The target, a viral A-type inclusion protein from Algoriphagus: MKRTILYLILASFTLLYACGPSGPSENEILRAEVIAVHDEVMPKMGQLKSLERKALEKAKELQSQEVVDSVAVEKYKALAYDLNHAHEAMFEWMHQYEQLDEGKSEEELEEYLDTQMILVSEVNVEMKTALTKADDLLK

The starting design, an 83-residue minibinder: MLLQELLSKFLASEHDEEAIEEFKEGLEELEENGLVEEEVVEIAIDLLEDEFEFKIYYGDPKEKEKYKKARREGAKALKELLQ

Co-folded model of the target and the binder:
Amino acid sequence: MKRTILYLILASFTLLYACGPSGPSENEILRAEVIAVHDEVMPKMGQLKSLERKALEKAKELQSQEVVDSVAVEKYKALAYDLNHAHEAMFEWMHQYEQLDEGKSEEELEEYLDTQMILVSEVNVEMKTALTKADDLLK
Amino acid sequence: MLLQELLSKFLASEHDEEAIEEFKEGLEELEENGLVEEEVVEIAIDLLEDEFEFKIYYGDPKEKEKYKKARREGAKALKELLQ
């Protein structure tokens, strides 16, 4: 085989790697999207716990007053519950999530990832909702 | 800067060596200013370890070694605040 032909063969293998796997599969894209939803809100997990503590401290302060505004006390307790629930929901999602490539068809993996997108999106919304409520109530 | 803000910044970062050093420097500043609470540090350790363990197994495979280093060095820096 001429050296020129050999170089063309080697170049075509290089182009094959660049062109053949030109983009991720549909399920690789969906998996990355599931993780991106997690990643958007994961840095806020510490804020959930910090704001939960502040909400409970506010409820305790209001409960200790000579005239107790019980509606306000329950408002801050409900906020603390929402913040803690959102925090636990993220951990629960993380602990049940699996990368299930072995033994599944592409259709089974797609169905799994569609379900996980729904679940992680619910956690994402719950966290954002709790954080927005905390921003409104703990200014 | 409060610890939860510093942790949030680190978790949202590129997790490269520069980000790890900024996290460590921020922790030193909080300690010097008496802004470190043991209970808050313990929560931060748990969160950091769980998140990076998740990313090691399920995150971007190309970033795996960065996640391992971030977990090891970030957790070490936080644990040193408890000594």
């Amino acid at each position: 085989m001429k050296r020129t032909i050999l170089y063309l063969i080697l170049a075509s293998f290089t182009l094959l790697y660049a062109c053949g796997p030109s983009g991720p599969s549909e399920n690789e894209i969906l998996r990355a999207e599931v993780i991106a939803v997690h990643d958007e809100v994961m840095p806020k997990m510490g804020q959930l716990k910090s704001l939960e503590r502040k909400a409970l401290e506010k409820a305790k302060e209001l409960q200790s007053q000579e005239v107790v505004d019980s509606v306000a006390v329950e408002k801050y307790k409900a906020l603390a519950y929402d913040l803690n629930h959102a925090h636990e929901a993220m951990f629960e999602w993380m602990h049940q999530y699996e990368q299930l490539d072995e033994g599944k068809s592409e259709e089974e993996l797609e169905e799994y990832l569609d379900t996980q997108m729904i679940l992680v999106s619910e956690v994402n919304v719950e966290m954002k909702t709790a954080l927005t409520k905390a921003d409104d109530l703990l200014k | 800067m409060l610890l939860q803000e510093l942790l949030s910044k680190f978790l949202a970062s590129e997790h490269d060596e520069e980000a790890i050093e900024e996290f460590k420097e921020g922790l030193e500043e909080l300690e010097e200013n008496g802004l470190v609470e043991e209970e808050v540090v313990e929560i931060a350790i748990d969160l950091l370890e769980d998140e990076f363990e998740f990313k090691i197994y399920y995150g971007d495979p190309k970033e795996k070694e960065k996640y391992k280093k971030a977990r090891r060095e970030g957790a070490k820096a936080l644990k040193e605040l408890l000594q």

The site ran along two largely helical stretches of the target, Ile35 to Arg53 and Phe91 to Gln99, the latter ending in a loop. Binder helix 1 lay against target Pro43 and Ser50, and binder Glu37, in a loop, paired with target Arg53. Binder helix 3 covered a patch rich in methionines and aromatic rings, with its Phe54 against target Ile35, His38, Trp93, Met94 and Tyr97. Every structure and binding outcome here came from prediction, and none was measured.

## Round 1: Leu11→Lys and Tyr58→Arg

Binder Leu11, in helix 1, rested on target Pro43, and Tyr58, in helix 3, lay along target Tyr97, Glu98 and Gln99. The prediction suggested that these swaps rendered the binder far less potent than the starting design, which remained the baseline. No reliable pose emerged. Positive charges may have suited these packing sites poorly, though the two effects could not be separated.

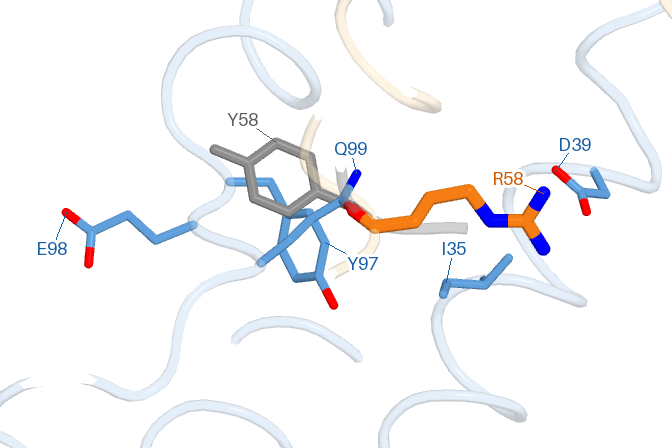
Tyr58→Arg near target Tyr97, Glu98 and Gln99, with the old side chain gray, the new one orange and target residues blue. These views use one predicted model apiece and draw its polar contacts as dashes; the discussion ignores those that don't recur across predictions.

## Round 2: Tyr58→His

The binder's tyrosine against the target's Tyr97 to Gln99 loop was exchanged for a smaller ring. Once histidine was introduced, the predicted interaction strengthened, and this variant became the baseline. His58 stayed against target Tyr97 and Glu98 and added a hydrogen bond to the Tyr97 backbone, a plausible source of the gain.

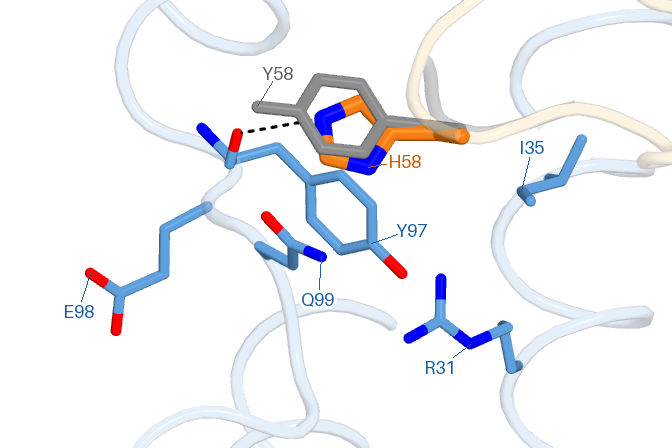
Tyr58→His beside target Tyr97, Glu98 and Gln99.

## Round 3: Ser8→Gly

Binder Ser8, in helix 1, hydrogen-bonded to the backbone of target Pro43. The glycine variant's affinity was estimated to be far higher than the baseline's, and the swap was kept. Gly8 only grazed Pro43, so the contacts alone did not explain the gain. Perhaps removing the side chain let the helices settle together more comfortably, outweighing the lost bond.

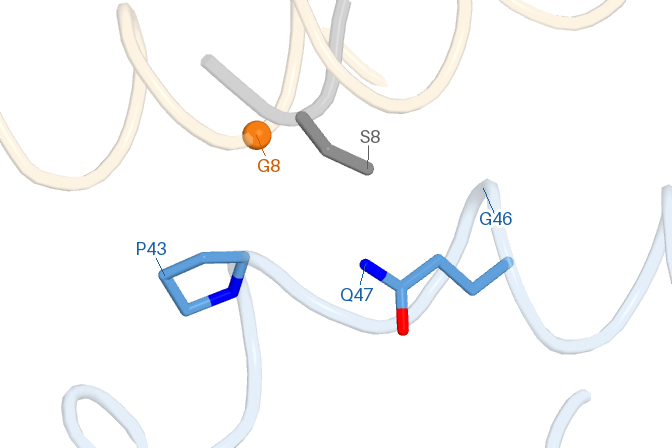
Ser8→Gly opposite target Pro43, Gly46 and Gln47.

## Round 4: Glu51→Gln

Binder Glu51, in helix 3, hydrogen-bonded to target His38, leaned on His38 and Met42, and sat near the like charge of Asp39. The computed change in binding was a decrease, and the swap was dropped. Gln51 kept the hydrogen bond and the Met42 contact but no longer packed against His38. Looser contact with that ring may have cost more than relief from repulsion returned.

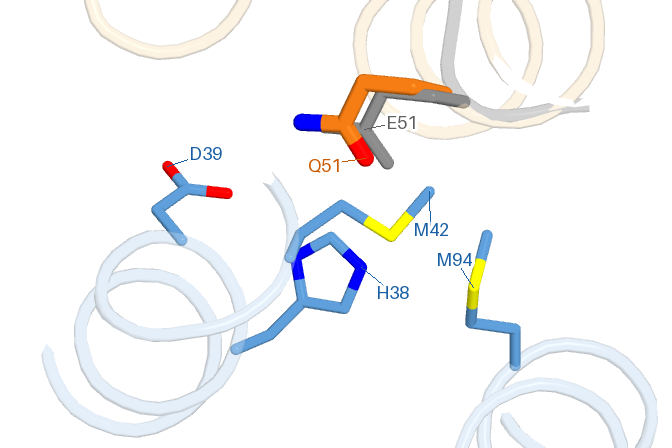
Glu51→Gln among target His38, Asp39 and Met42.

## Round 5: Ala12→Tyr

Binder Ala12, in helix 1, set its methyl group against target Pro43. The tyrosine variant probably bound far worse, by the prediction, so alanine stayed. Tyr12 reached target Asp39 and Met42 as well as Pro43, while binder Glu39 gained a salt bridge to target Arg53 and binder Ile43 met target Lys49. These added contacts did not account for the loss, though the large ring may have strained the fit of helix 1.

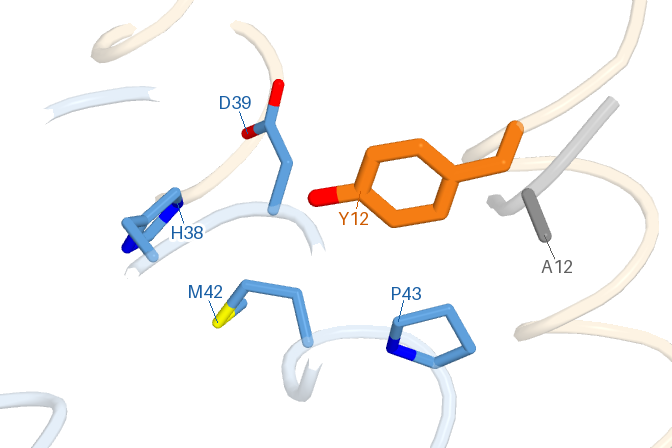
Ala12→Tyr beside target Asp39, Met42 and Pro43.

## Round 6: Gly8→Asn and Leu11→Val

Binder Gly8 and Leu11 both lightly touched target Pro43, and Leu11 also brushed target Met42. Placed in the baseline, the swaps shifted predicted binding very unfavorably, and neither was kept. The complex could not be modelled with confidence. Asparagine may have crowded a tight spot, and branched valine is a poorer helix former than leucine, so either could have contributed.

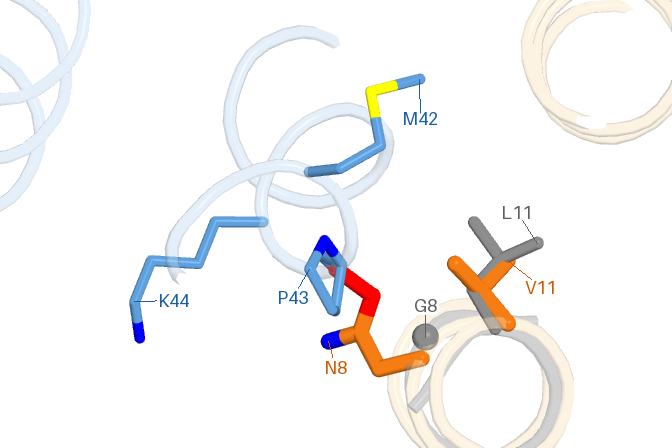
Gly8→Asn and Leu11→Val near target Met42, Pro43 and Lys44.

## Round 7: Glu39→Lys and Tyr57→Gln

In binder helix 3, Glu39 just reached target Arg53 and Tyr57 skimmed target Gln99. The swaps appeared to leave the binder about equally potent in the prediction, and the baseline stood. Neither new side chain held a lasting contact with the target. Both positions seemed peripheral, given that even a charge reversal was absorbed.

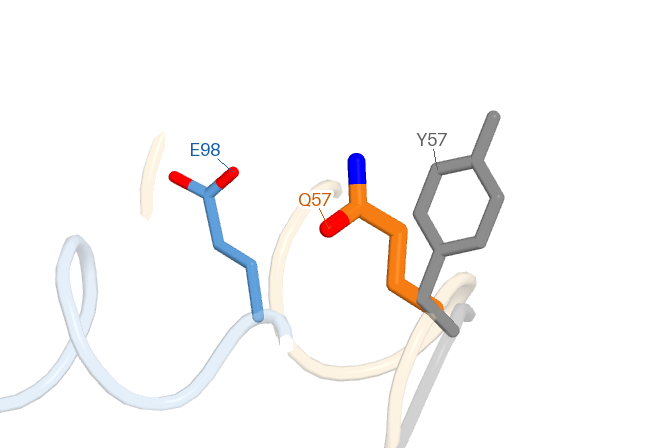
Tyr57→Gln near target Glu98.

## Round 8: Lys55→Tyr

Binder Lys55, in helix 3, formed a salt bridge with target Asp39. Once tyrosine was introduced, the modelled interaction weakened sharply, and lysine was retained. Tyr55 lay against Asp39 and hydrogen-bonded to it, and binder Ile43 picked up target Lys49. A neutral hydroxyl was apparently a poor substitute for a positive charge, perhaps especially with the binder's acidic Glu51 also close to Asp39.

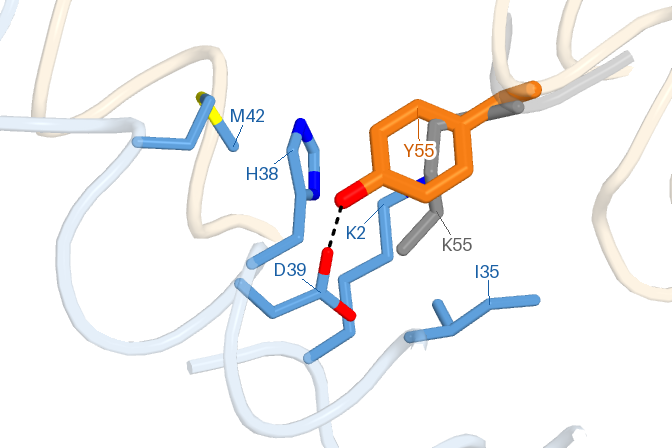
Lys55→Tyr facing target Ile35, His38 and Asp39.

## Round 9: Ile43→Val and Leu47→Lys

In binder helix 3, Ile43 grazed target Lys49, and Leu47 nestled against target Met42, Met45 and Phe91. This variant's affinity was estimated to be far below the baseline's, and it was set aside. Val43 had no stable partner, while Lys47 left the methionines, bridged to target Glu88 and stayed on Phe91. The binder shifted: its Met1 met target Glu52 and Arg53, its Gln4 moved from target Gly46 and Ser50 to Lys49, and its Glu37 lost the Arg53 bridge. A charge on the hydrophobic patch seemed the likelier cause, but was not tested alone.

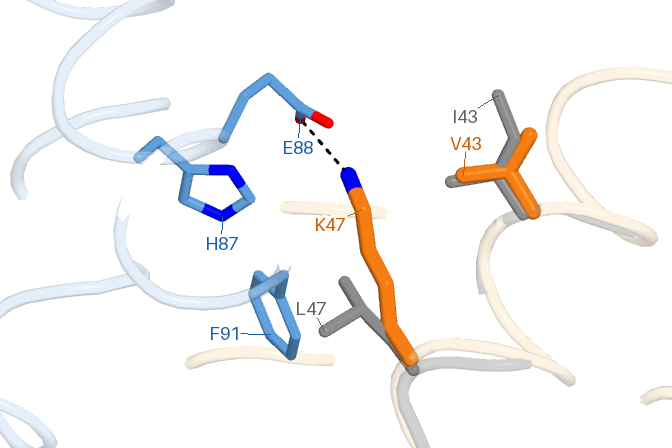
Leu47→Lys and Ile43→Val with target His87, Glu88 and Phe91, the old binder laid onto the new pose.

## Round 10: Glu51→Lys

This swap reversed the charge of binder Glu51, which sat on target His38 and Met42, close to Asp39. The computed change in binding was a large decrease, and the baseline held. No trustworthy pose was found, although lysine might have been expected to attract Asp39. Its charge may have been ill suited to His38 and Met42, or too near the binder's own Lys55.

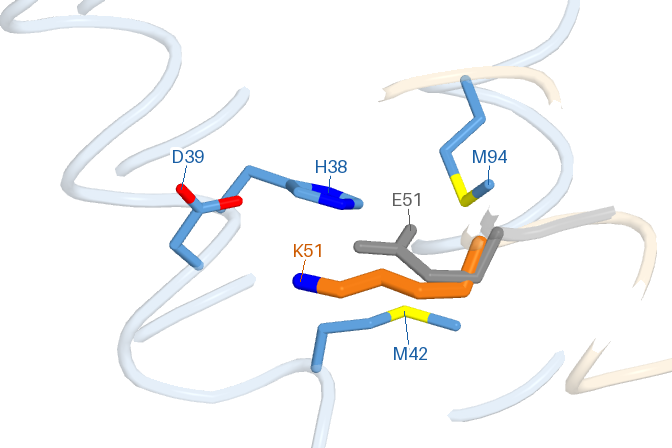
Glu51→Lys near target His38, Asp39 and Met42, the variant laid onto the earlier design's pose.

## Round 11: Glu39→Pro

Binder Glu39, early in helix 3, made only glancing contact with target Arg53. The proline variant was predicted to bind far worse and was discarded. Its placement on the target was uncertain. Since lysine had been tolerated here in round 7, proline's restricted backbone was a likelier cause than the missing acid.

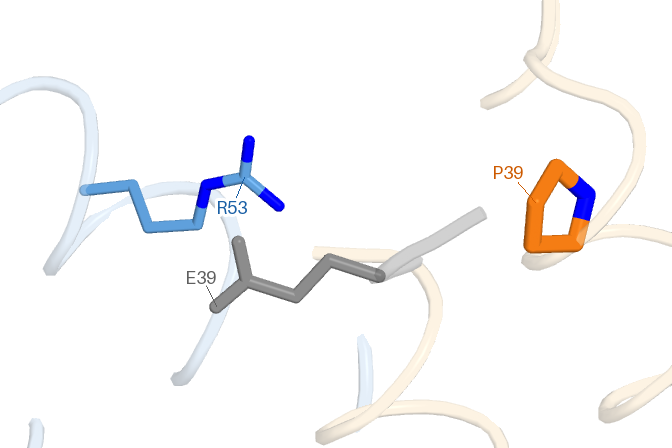
Glu39→Pro near target Arg53, the variant laid onto the earlier design's pose.

## Round 12: Glu51→Phe and Tyr57→Lys

Binder Glu51 still bonded to target His38 and touched Met42, and binder Tyr57 skimmed target Gln99. Placed in the baseline, the swaps shifted predicted binding favorably, and both were carried forward. Phe51 lay against His38 and Met42, while Lys57 scarcely reached Gln99. Binder Lys55 gained packing against target Asp39, and binder Leu47 lost target Phe91. The ring plausibly removed the repulsion from Asp39 while preserving the His38 packing that glutamine had lost, but neither swap was tested alone.

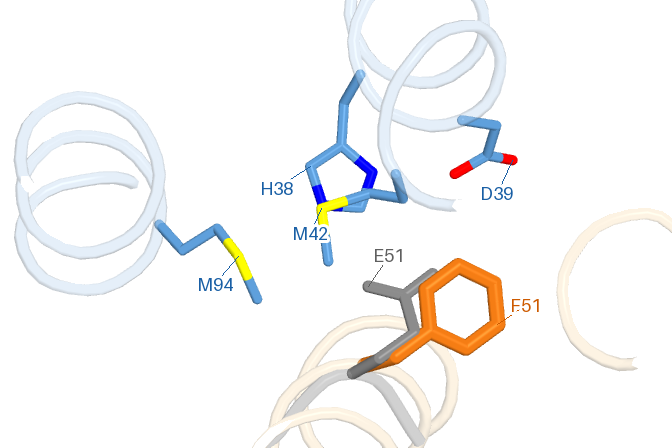
Glu51→Phe among target His38, Asp39, Met42 and Met94.

## Round 13: Gly8→Ser

Binder Gly8, in faint contact with target Pro43, was returned to serine. By the prediction, this rendered the binder far less potent, so glycine stayed. Ser8 regained its hydrogen bond to the Pro43 backbone, and binder Leu47 recovered target Phe91. As in round 3, leaving room here seemed to matter more than making a bond.

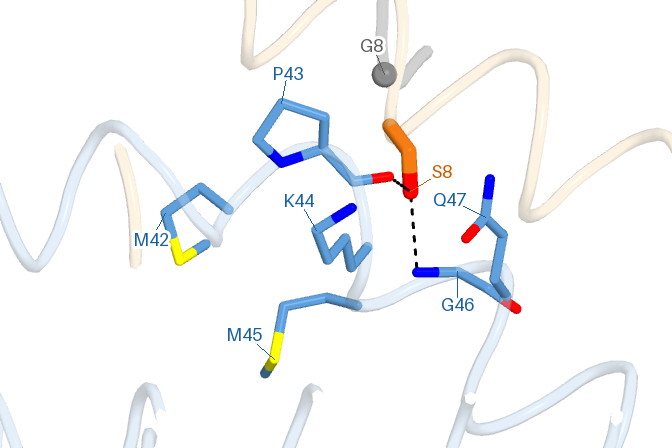
Gly8→Ser opposite target Pro43, Gly46 and Gln47.

## Round 14: His58→Tyr

Binder His58 now lay along target Tyr97, Glu98 and Gln99, with a hydrogen bond to Gln99. Once tyrosine was restored, the predicted interaction persisted about unaltered, and histidine stayed. Tyr58 covered the same residues and bonded to the Tyr97 backbone, as it had not at the start. Each ring now offered the loop a hydrogen bond, which may explain why histidine's earlier advantage vanished.

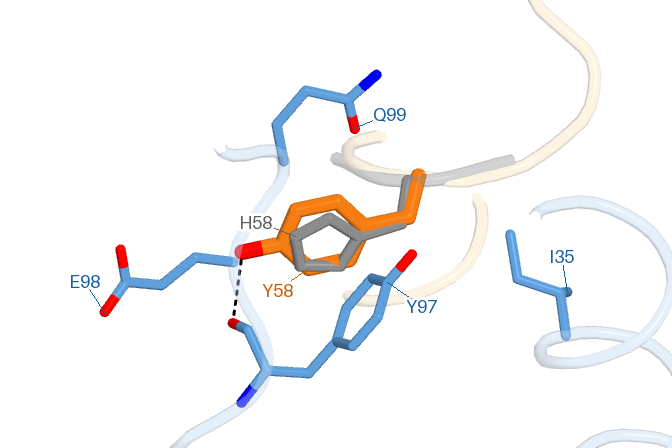
His58→Tyr beside target Tyr97, Glu98 and Gln99.

## Round 15: Leu47→Ala

Binder Leu47 rested on target Met45 in this baseline. The alanine variant's affinity was estimated to be much lower, and leucine was retained. Ala47 only brushed target Met42, Met45 and Gly46. Binder Glu39 and Ile43 gained packing against target Arg53 and Gly46, respectively, but binder Ala12 lost Pro43 and binder Phe51 lost His38. A methyl group probably left the patch underfilled, unsettling its neighbors.

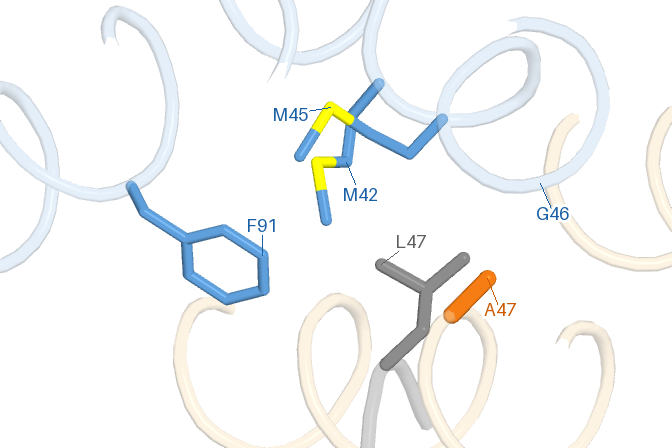
Leu47→Ala facing target Met42, Met45, Gly46 and Phe91.

## Round 16: Glu37→Asp

Binder Glu37 reached from its loop to form a salt bridge with target Arg53. The computed change in binding was essentially none, and the baseline stood. Asp37 made the same bridge, suggesting that charge mattered more here than side-chain length.

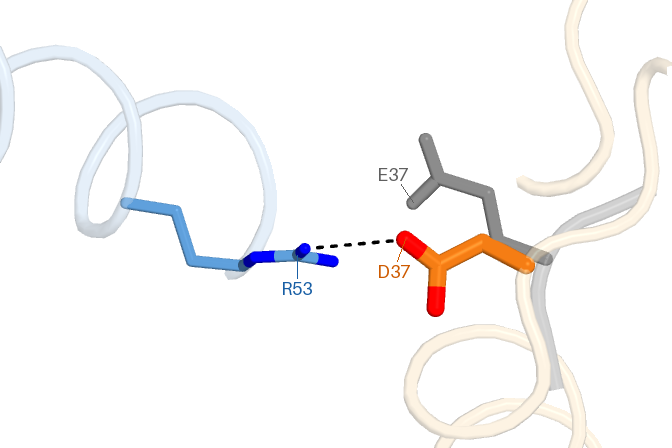
Glu37→Asp beside target Arg53.

## Round 17: Val40→Ser and His58→Tyr

In binder helix 3, Val40 grazed target Arg53, and His58 held the target's Tyr97 to Gln99 loop. The variant was predicted to bind about equally well and was not adopted. Ser40 made no persistent target contact, and Tyr58 behaved as in round 14. With the tyrosine swap neutral alone, Val40 appeared to contribute little.

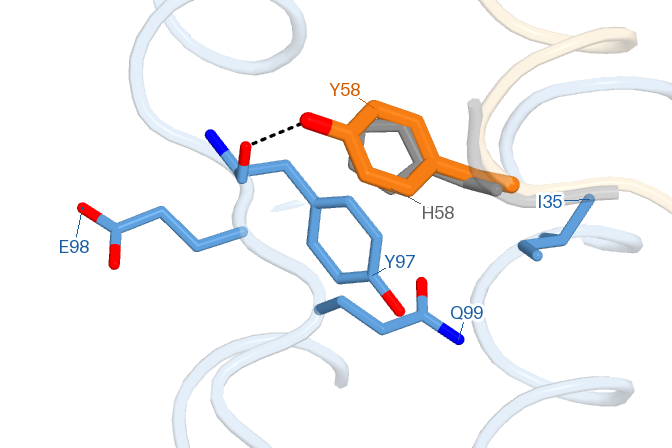
His58→Tyr with target Ile35, Tyr97, Glu98 and Gln99.

## Round 18: Leu2→Asp

Binder Leu2, in the loop at the start of the chain, had no regular partner on the target. Placed in the baseline, aspartate left predicted binding about where it was and was not kept. Asp2 just brushed target Ser50, probably too lightly to matter.

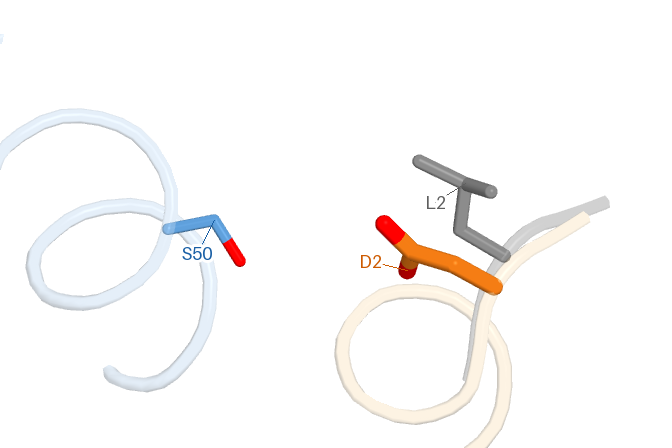
Leu2→Asp near target Ser50.

## Round 19: Leu47→Trp

Binder Leu47, against target Met45, was exchanged for a much larger side chain. The prediction suggested that tryptophan rendered the binder far less potent, and leucine stayed. Trp47 left Met45 for target Gly46, Lys49, His87 and Phe91, hydrogen-bonding to His87. Meanwhile binder Glu37 lost its bridge to target Arg53, and binder Phe51 lost target His38. The ring was probably too bulky to fit without disturbing the rest of the interface.

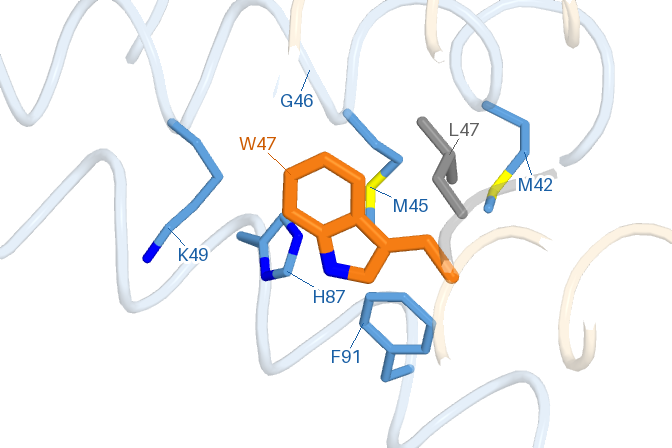
Leu47→Trp among target Met45, Gly46, Lys49, His87 and Phe91.

## The best design

The round 12 variant ranked best overall, with predicted binding far better than the start's and a confidently modelled interface. It carried Ser8→Gly, Glu51→Phe, Tyr57→Lys and Tyr58→His.

Its sequence: MLLQELLGKFLASEHDEEAIEEFKEGLEELEENGLVEEEVVEIAIDLLEDFFEFKIKHGDPKEKEKYKKARREGAKALKELLQ

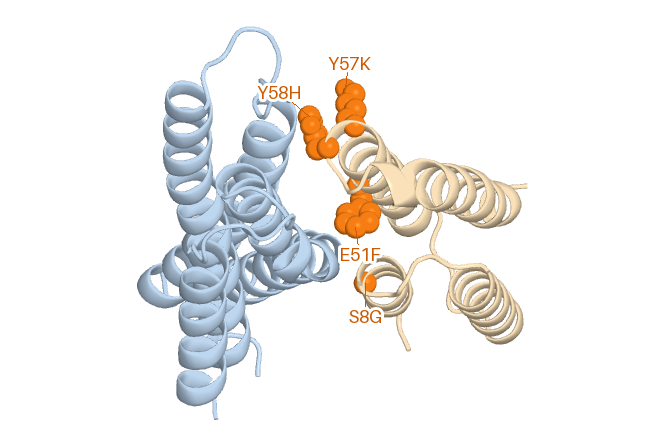
The whole final complex, with the target pale blue, the binder pale orange and side chains that differ from the start as orange spheres.

## What the target wanted

The predictions favored a binder whose helix 3 presented well-fitted nonpolar side chains: a medium-sized Leu47 on target Met45, and Phe51, tested only alongside Lys57, on target His38 and Met42. Binder position 58 suited a ring able to hydrogen-bond to the target's Tyr97 to Gln99 loop, with histidine and tyrosine about equal in the final setting. Salt bridges flanked this core, from a positive binder residue 55 to target Asp39 and from either acid at binder position 37 to target Arg53. On helix 1, the predictions favored Gly8 and a small Ala12 beside Leu11, all facing target Pro43.

Binder Phe54 in the aromatic patch, Asp50 on target Phe91 and Gln4 on target Gly46 and Ser50 also carried the interface, but were never varied. Binder positions 2, 40 and 57 appeared tolerant.

The changes to avoid, by these predictions, were serine at binder position 8, bulk at 12, proline at 39, a tiny, oversized or probably a charged residue at 47, glutamine or lysine at 51, and loss of the charge at 55. Added contacts often accompanied weaker predicted binding, so fit appeared to count for more than reach.